A tryptophan on a loop is the most distinctive residue of this site, on a bacterial 4Fe-4S domain-containing protein. Nearby lie a strand surface of mixed polar and hydrophobic side chains and a largely nonpolar helical patch.

The target sequence: MLVDRVHLNLVNIEWMPTSTKFNAIIDLQPDIGDLLPYLATEIRGCTYFHGTNELNYMERGHIIAIRPKQITVTALQDEAEARQVCEELKRMINGVHDRRDSITPTWRKQARVGPLTVYRELPQTNCGECGEPTCMAFAARVVSREMPASHCGPLLLQEYESNRERLWVILEQAEYDVE

The starting design, a 94-residue minibinder: NIPPENAKVWMEIEYYPGGIVIVRIGHDGRVIEPIPDLGKLSLEDPEYKERVEDTLDRLIIRVVKNTTDPEIIRQLENLPDYRFDPIDAEKAAQ

Co-folded model of the target and the binder:
């Protein structure tokens, strides 16, 4: 077990005086820096920064940064949620460590896709056929890997063929499932 | 820098002594959560711009998932393509 004990420190979000949300700082005893390329392969939608050896991603509305000896997690409701997320992170990290010989580490910078990039190729009609209230909300779902871009029905029509072709290239280069 | 006055949605990148960078997206004059521990973001980081852009993308996703207000969405769509000005980088070194 690579990560066994951690130090969890909860920090209140002081600039939002009506907020009950917390951020967590999780100090790791081992240095897990050598594992980060393997985590980058396993965590879909993450960004791996080779220069500082840091990995960022989102999970259920939390922005999570994994560093060699520290993890930070945002927007936690209480200590119980923080401990649950912490245990999930420990389990994921230990699982990747145990399976690392079967994982191809990410040595190459992957193309990154932002929500504005997706939005610009969408019809921008806010028609709601995809189930999202706006095309921007749909774009956010796509980049979060919660919904494929093909769920925008109008985007599949001939009048948007050029937009669709550009978007599919962008998404496929970033290893998104478009269908 | 503070985005244009009268904006309901704004983006701010603040540079502090010691190379600390705070990245924020705000709504109606309020900050919508920075990424914690931005104090480890350094102007000497070769991936500095990419880290700021990644942070902004994730903050945009959070805002969009929490609102359907068309004006907020329009302002998010029109956020300027920021560039790190060498003068701004020097402010962080002071």
């Amino acid at each position: 077990m690579l990560v066994d004990r951690v130090h969890l420190n909860l920090v209140n979000i002081e600039w939002m005086p009506t907020s009950t949300k917390f951020n967590a700082i999780i100090d790791l005893q081992p240095d897990i820096g050598d594992l980060l390329p393997y985590l980058a392969t396993e965590i879909r939608g993450c960004t791996y920064f080779h220069g500082t050896n840091e990995l960022n991603y989102m999970e259920r509305g939390h922005i999570i940064a994994i560093r060699p000896k520290q993890i930070t997690v945002t927007a936690l409701q209480d200590e119980a949620e923080a401990r649950q997320v912490c245990e999930e992170l420990k389990r994921m990290i230990n699982g990747v460590h145990d399976r690392r010989d079967s994982i191809t580490p990410t040595w190459r910078k992957q193309a990154r896709v932002g929500p504005l990039t997706v939005y610009r190729e969408l019809p921008q009609t806010n028609c709601g056929e995809c189930g999202e209230p706006t095309c921007m909300a749909f774009a956010a779902r796509v980049v979060s890997r919660e919904m494929p871009a093909s769920h925008c029905g109008p985007l599949l029509l001939q009048e948007y063929e050029s937009n669709r072709e550009r978007l599919w290239v962008i998404l496929e280069q970033a290893e998104y499932d478009v269908e | 820098n503070i985005p244009p006055e009268n904006a309901k949605v704004w983006m701010e990148i603040e540079y502090y002594p010691g190379g600390i960078v705070i990245v924020r997206i705000g709504h109606d004059g309020r900050v919508i959560e920075p990424i914690p521990d931005l104090g480890k973001l350094s102007l000497e980081d070769p991936e500095y711009k990419e880290r700021v852009e990644d942070t902004l993308d994730r903050l945009i996703i959070r805002v969009v998932k929490n609102t359907t207000d068309p004006e907020i969405i329009r302002q998010l769509e029109n956020l300027p393509d920021y560039r790190f000005d060498p003068i701004d980088a020097e402010k962080a070194a002071q």

The binder lays its first helix across the target's strands and helical patch, while its third strand reaches that tryptophan, W15. All structures and binding changes here are computed predictions, not laboratory observations. Each mutant is compared with the parent sequence, the best design up to that point, and mutations always refer to the binder.

Q: What do E50D, I61E and R62K do in the first helix?

A: They are predicted to destabilize the complex. I61 fits against target M58, P115, A140 and V143; glutamate keeps only M58 and adds a hydrogen bond to target S144. K62 loses target I63 and T74, and D50 loses target F49. Putting charge in a nonpolar patch is a plausible cost, though it is not isolated here.

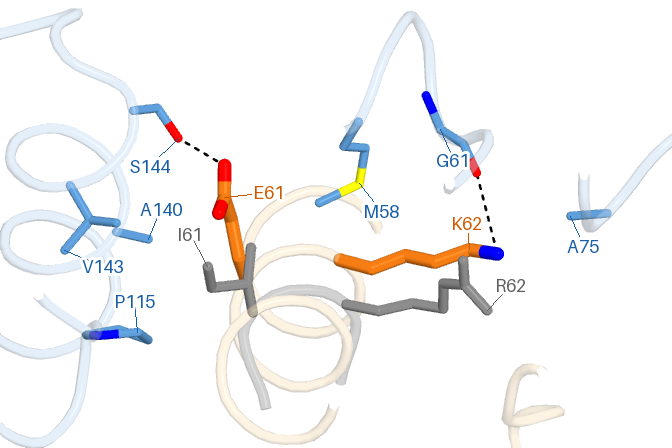
I61E and R62K near target M58, G61, P115 and V143, with old side chains gray, new ones orange and target residues blue. Each close-up shows one of several predicted models, with close polar atoms joined by dashes; a bond that most other predictions lack is treated as absent in the text.

Q: How about R62W, with I73V in the second helix?

A: The prediction is a less stable complex. W62 trades arginine's hydrogen bonds to target G61 and T74 for packing against target I13, W15 and T74. V73 keeps target M136 and adds T134. The binder shifts, perhaps to accommodate the bulky ring.

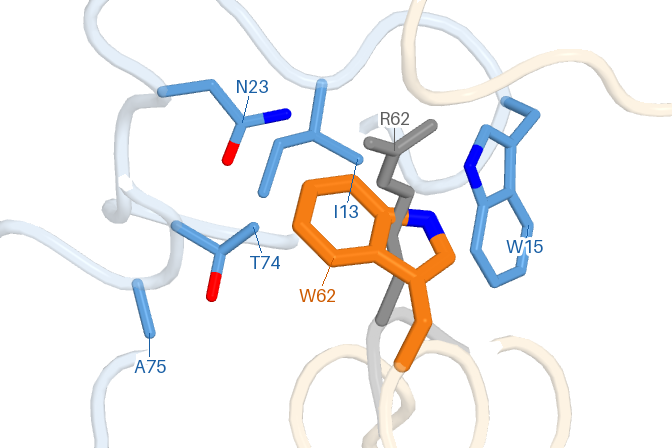
R62W near target I13, W15 and T74, with the old binder overlaid on the new pose.

Q: What happens when K65E reverses a charge on the first helix?

A: Predicted stability hardly changes. Lysine bonds to target S144 and E146 but sits near positive target R141. Glutamate gives up both the attractions and the repulsion as the binder moves, so the effects may cancel.

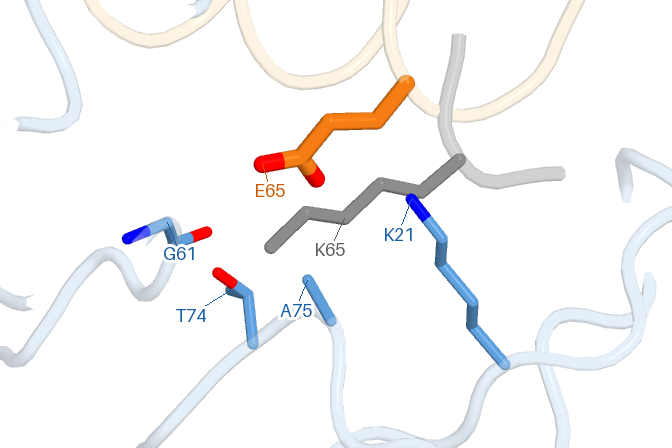
K65E near target K21, G61 and T74, with the old binder overlaid on the new pose.

Q: What comes of E33D and P34N in a loop, plus V64E in the first helix?

A: This mutant is predicted to destabilize the complex, and its placement is uncertain. In the parent sequence, E33 rests on target I13 and A75, P34 grazes target W15, and V64 nestles against target M136, A137 and A140. A carboxylate probably suits that last surface poorly, but the loop mutations could contribute.

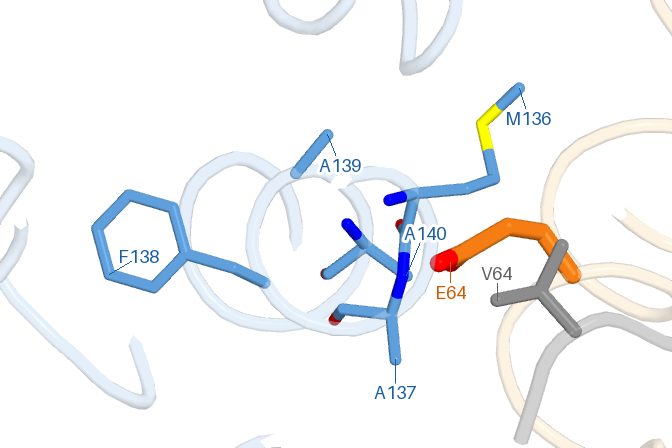
V64E near target M136, A137 and A140, with the mutant overlaid on the earlier pose.

Q: What about D37N in the fourth strand and E53D in the first helix?

A: The pair is predicted to be roughly neutral. Uncharged N37 loses a salt bridge to target R67, and the shorter D53 scarcely reaches its former partner, target R112. Neither bridge seems essential.

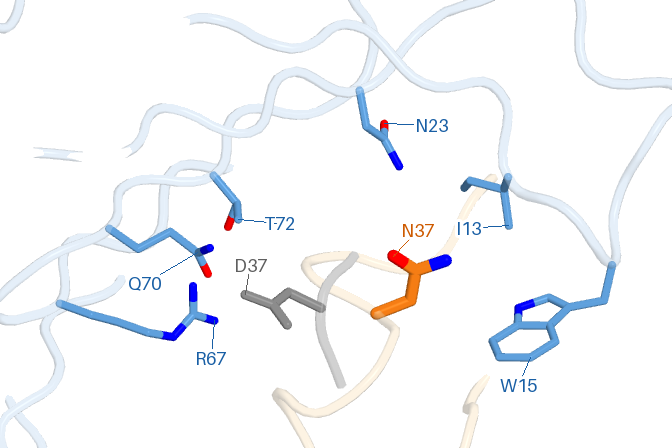
D37N near target N23, R67 and Q70.

Q: How do the helix mutations R51K, I61V and E77V fare?

A: The complex is predicted to be about as stable as before. K51 preserves contacts with target F49, T52 and E54. V61 retains target M58 and P115 but loses A140 and V143. V77 still rests on target Y119 and M136, minus the hydrogen bond to Y119. Keeping the core of each contact may suffice.

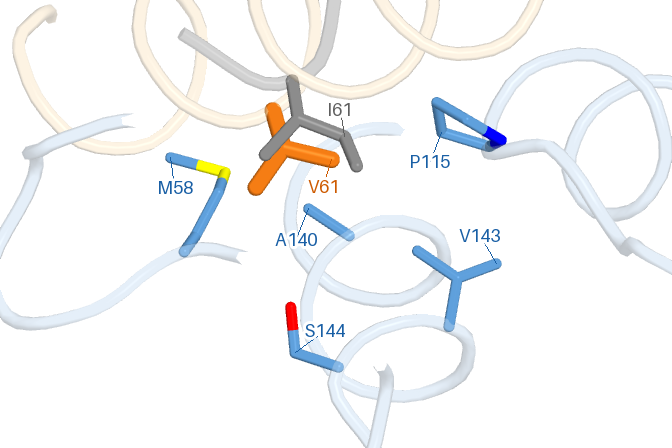
I61V near target M58, P115, A140 and V143.

Q: What does E47A do, early in the first helix?

A: It has little predicted effect on stability. Alanine gives up packing on target F49 and hydrogen bonds to the backbone of target H50 and G51. New links elsewhere, including binder D81 to target R120, may compensate.

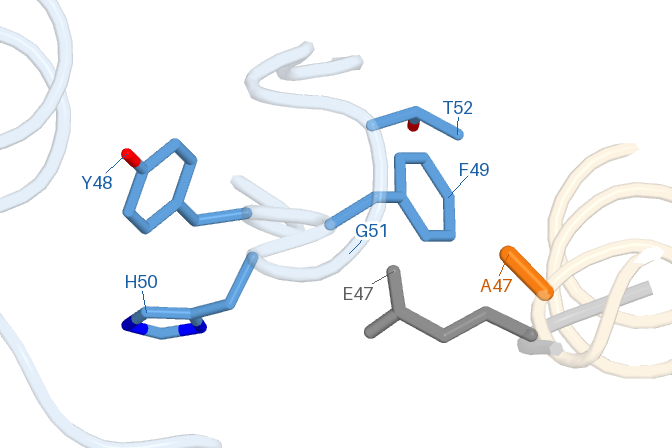
E47A near target F49, H50, G51 and T52.

Q: And D37N combined with R58I in the first helix?

A: Predicted stability again stays level. R58 hydrogen-bonds to target G45, T47 and N56 and lies against M58 and I63. Isoleucine only brushes this surface, N37 loses its salt bridge, and the binder shifts. Arginine's network looks replaceable, possibly through new contacts such as binder I32 with target W15.

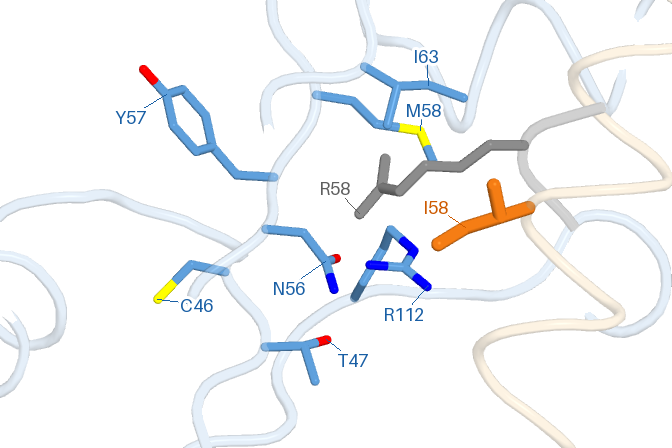
R58I near target T47, N56, M58 and I63.

Q: What follows from K40L in a loop, with E47R and E50V?

A: They are predicted to destabilize the complex severely, leaving no reliable binding arrangement. K40 has no lasting target contact, whereas E47 and E50 both lie against target F49, and E50 pairs with target K109. Since E47A is tolerated, the added positive charge or the loss of both acids may be responsible.

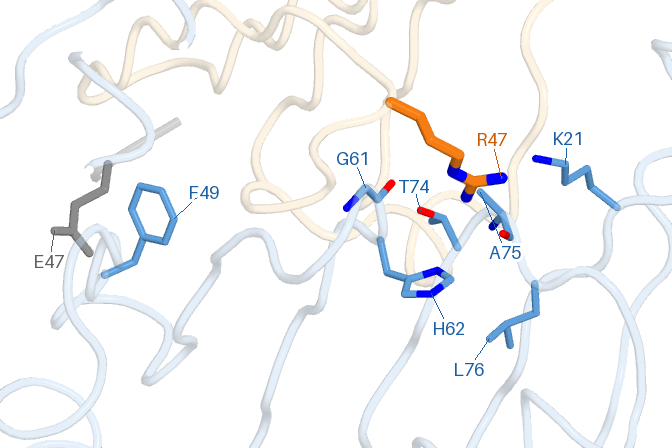
E47R with target K21, F49 and G61, the mutant overlaid on the earlier pose.

Q: What does I60Q do on its own, in the first helix?

A: It is predicted to destabilize the complex sharply, and the binder cannot be placed with confidence. I60 sits against target P115 and L116. These nonpolar side chains offer an amide no hydrogen-bond partners, which likely explains the loss.

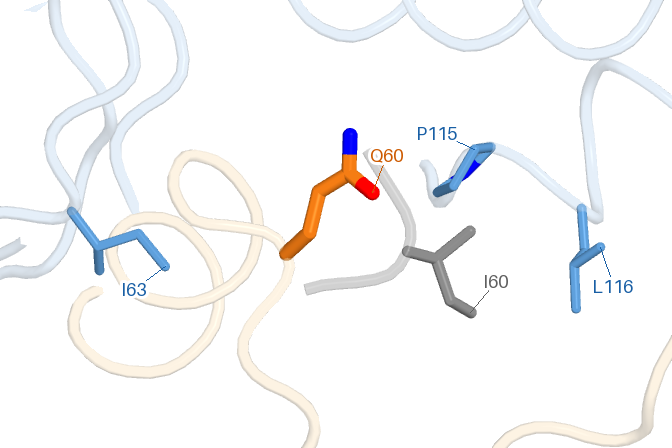
I60Q near target P115 and L116, with the mutant overlaid on the earlier pose.

Q: What about the conservative mutation K65R?

A: No real change in stability is predicted. Arginine reproduces lysine's hydrogen bond to target S144, salt bridge to E146 and awkward proximity to R141.

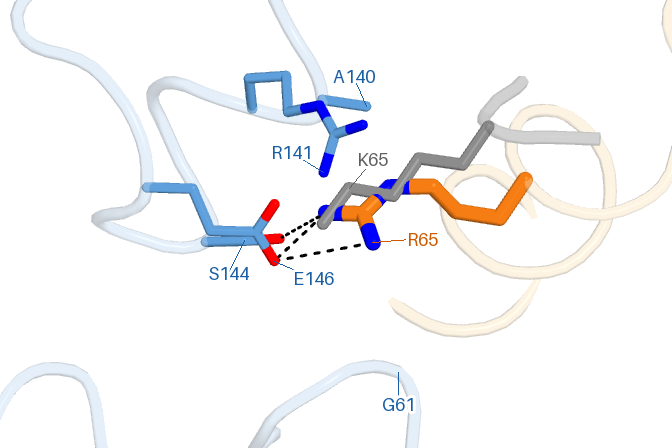
K65R near target R141, S144 and E146.

Q: What happens with R62E?

A: It is predicted to stabilize the complex, and becomes the parent sequence. Glutamate drops arginine's bonds to target G61 and T74 and only skims W15, N23 and T74, so its own contacts do not explain the gain. The accompanying shift may: binder H27 meets target M16, I32 meets target W15, and D54 hydrogen-bonds to target N56 instead of T47.

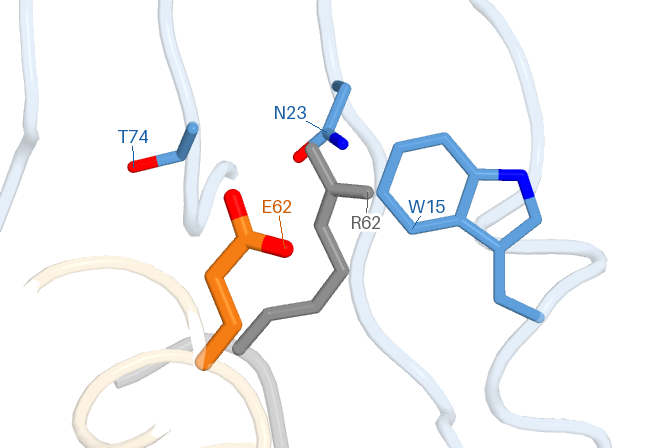
R62E near target W15, N23 and T74, with the old binder overlaid on the new pose.

Q: How does R30Y in the third strand fare alongside K65Q?

A: A more stable complex is predicted, and both mutations carry forward. Y30 leaves target P17 and grazes W15. Q65 keeps a hydrogen bond to the target G61 backbone and adds one from its own backbone to target K21. It sheds the links to target S144 and E146 and the repulsion from R141. A neutral amide may suit these mixed charges, though neither mutation is tested alone.

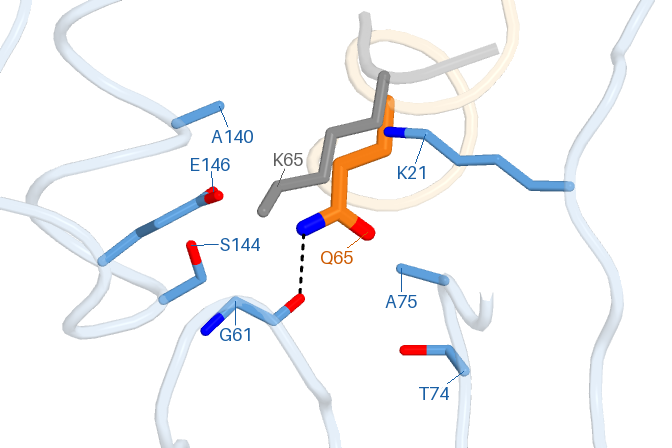
K65Q near target K21, G61, S144 and E146.

Q: What does the loop mutation D28E do?

A: It is predicted to destabilize the complex. Neither side chain has a steady target contact. Elsewhere, the binder rearranges around target W15, and its E33 loses a salt bridge to target R67, but the cause remains unclear.

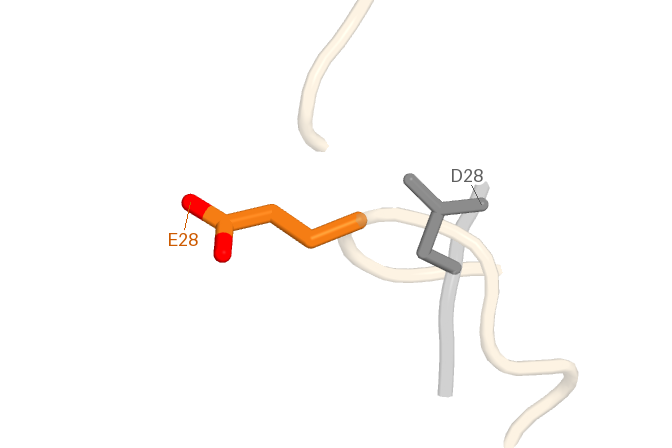
D28E, with no target residue close enough to be drawn.

Q: What about Y30R, P36I in the fourth strand, and R58K?

A: Together they are predicted to stabilize the complex, giving a new parent sequence. R30 regains target P17, while position 36 has no lasting contact before or after. K58 keeps target N56 and I63 and adds M58, losing both a salt bridge to target E54 and repulsion from R67. Binder H27 and I32 settle against target W15. The credit cannot be divided.

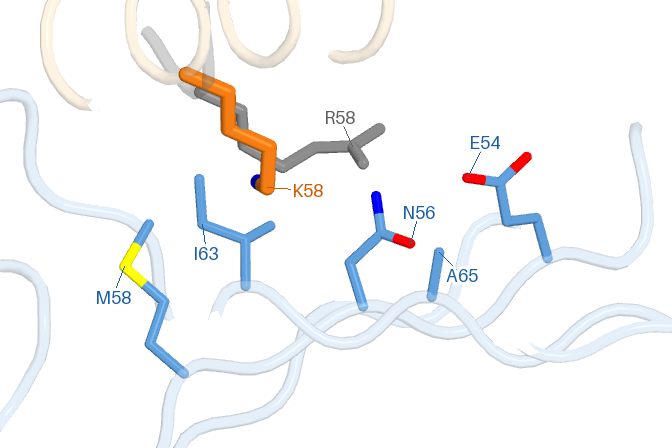
R58K near target E54, N56, M58 and I63.

Q: What do I32M in the third strand and the loop mutations P34Q and P80K do?

A: They leave predicted stability about where it was. M32 maintains hydrophobic packing on target W15, and position 34 stays out of contact. Where P80 brushes target L116, K80 bonds through its backbone to target R120, perhaps offsetting the salt bridge that binder D81 loses there.

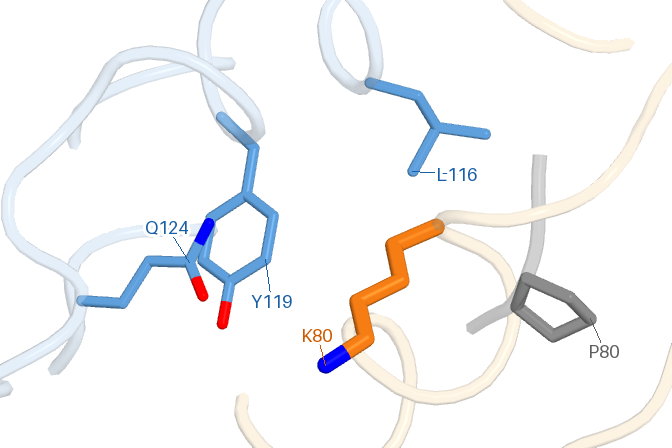
P80K near target L116 and Y119, with the old binder overlaid on the new pose.

Q: What is the effect of V31I and I32E in the third strand, with Q65R?

A: Strong destabilization of the complex is predicted. Binder positions 27, 31 and 32 all lose touch with target W15. R65 exchanges glutamine's hydrogen bonds for a salt bridge to target E146, but sits near positive K21 and R141. Both the uncovered tryptophan and the repulsion may matter, although K65R is neutral in the starting design.

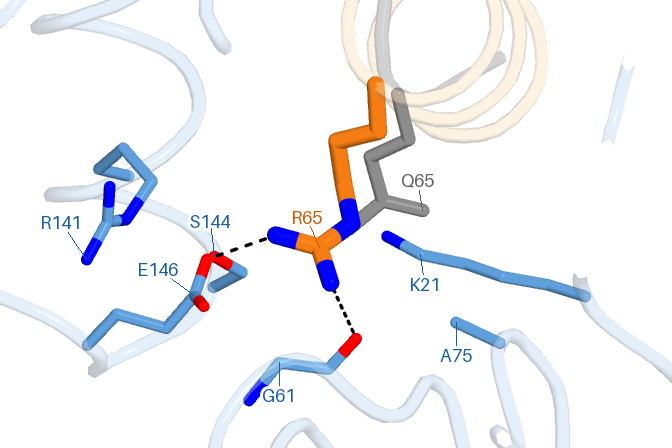
Q65R near target K21, R141 and E146.

The best design carries P36I, R58K, R62E and K65Q. It is predicted to form a far more stable complex than the starting design, with a confidently modelled interface.

Its sequence: NIPPENAKVWMEIEYYPGGIVIVRIGHDGRVIEPIIDLGKLSLEDPEYKERVEDTLDKLIIEVVQNTTDPEIIRQLENLPDYRFDPIDAEKAAQ

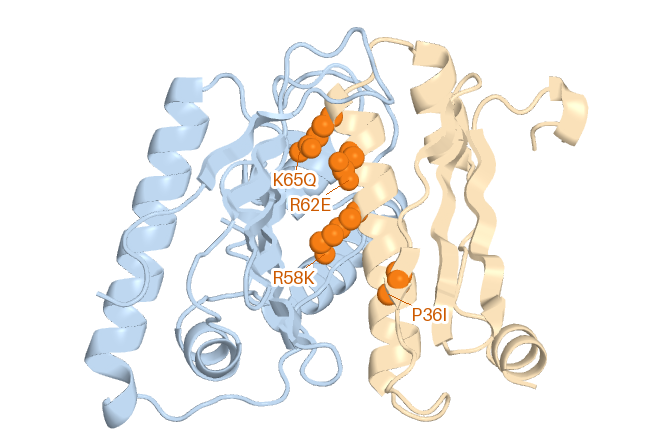
The final complex, with the target pale blue, the binder pale orange and side chains that differ from the start as orange spheres.

So what does this target want? The predictions favor hydrophobic side chains at binder positions 60, 61 and 64, covering target M58, P115, L116, M136, A140 and V143. The evidence is clearest for I60. They also favor isoleucine or methionine at 32 against target W15.

Around those contacts, the favored design places binder E50, E53 and D57 opposite target R108 and R112, R51 opposite target E54, and K58 along target N56, M58 and I63, though several polar contacts appear individually dispensable. Glutamate is preferred to arginine at 62, and neutral glutamine at 65 has support in combination.

The predictions argue against glutamine at 60 and, less directly, against acids at 32, 61 or 64, tryptophan at 62, and replacing the acids at 47 and 50 with arginine and valine.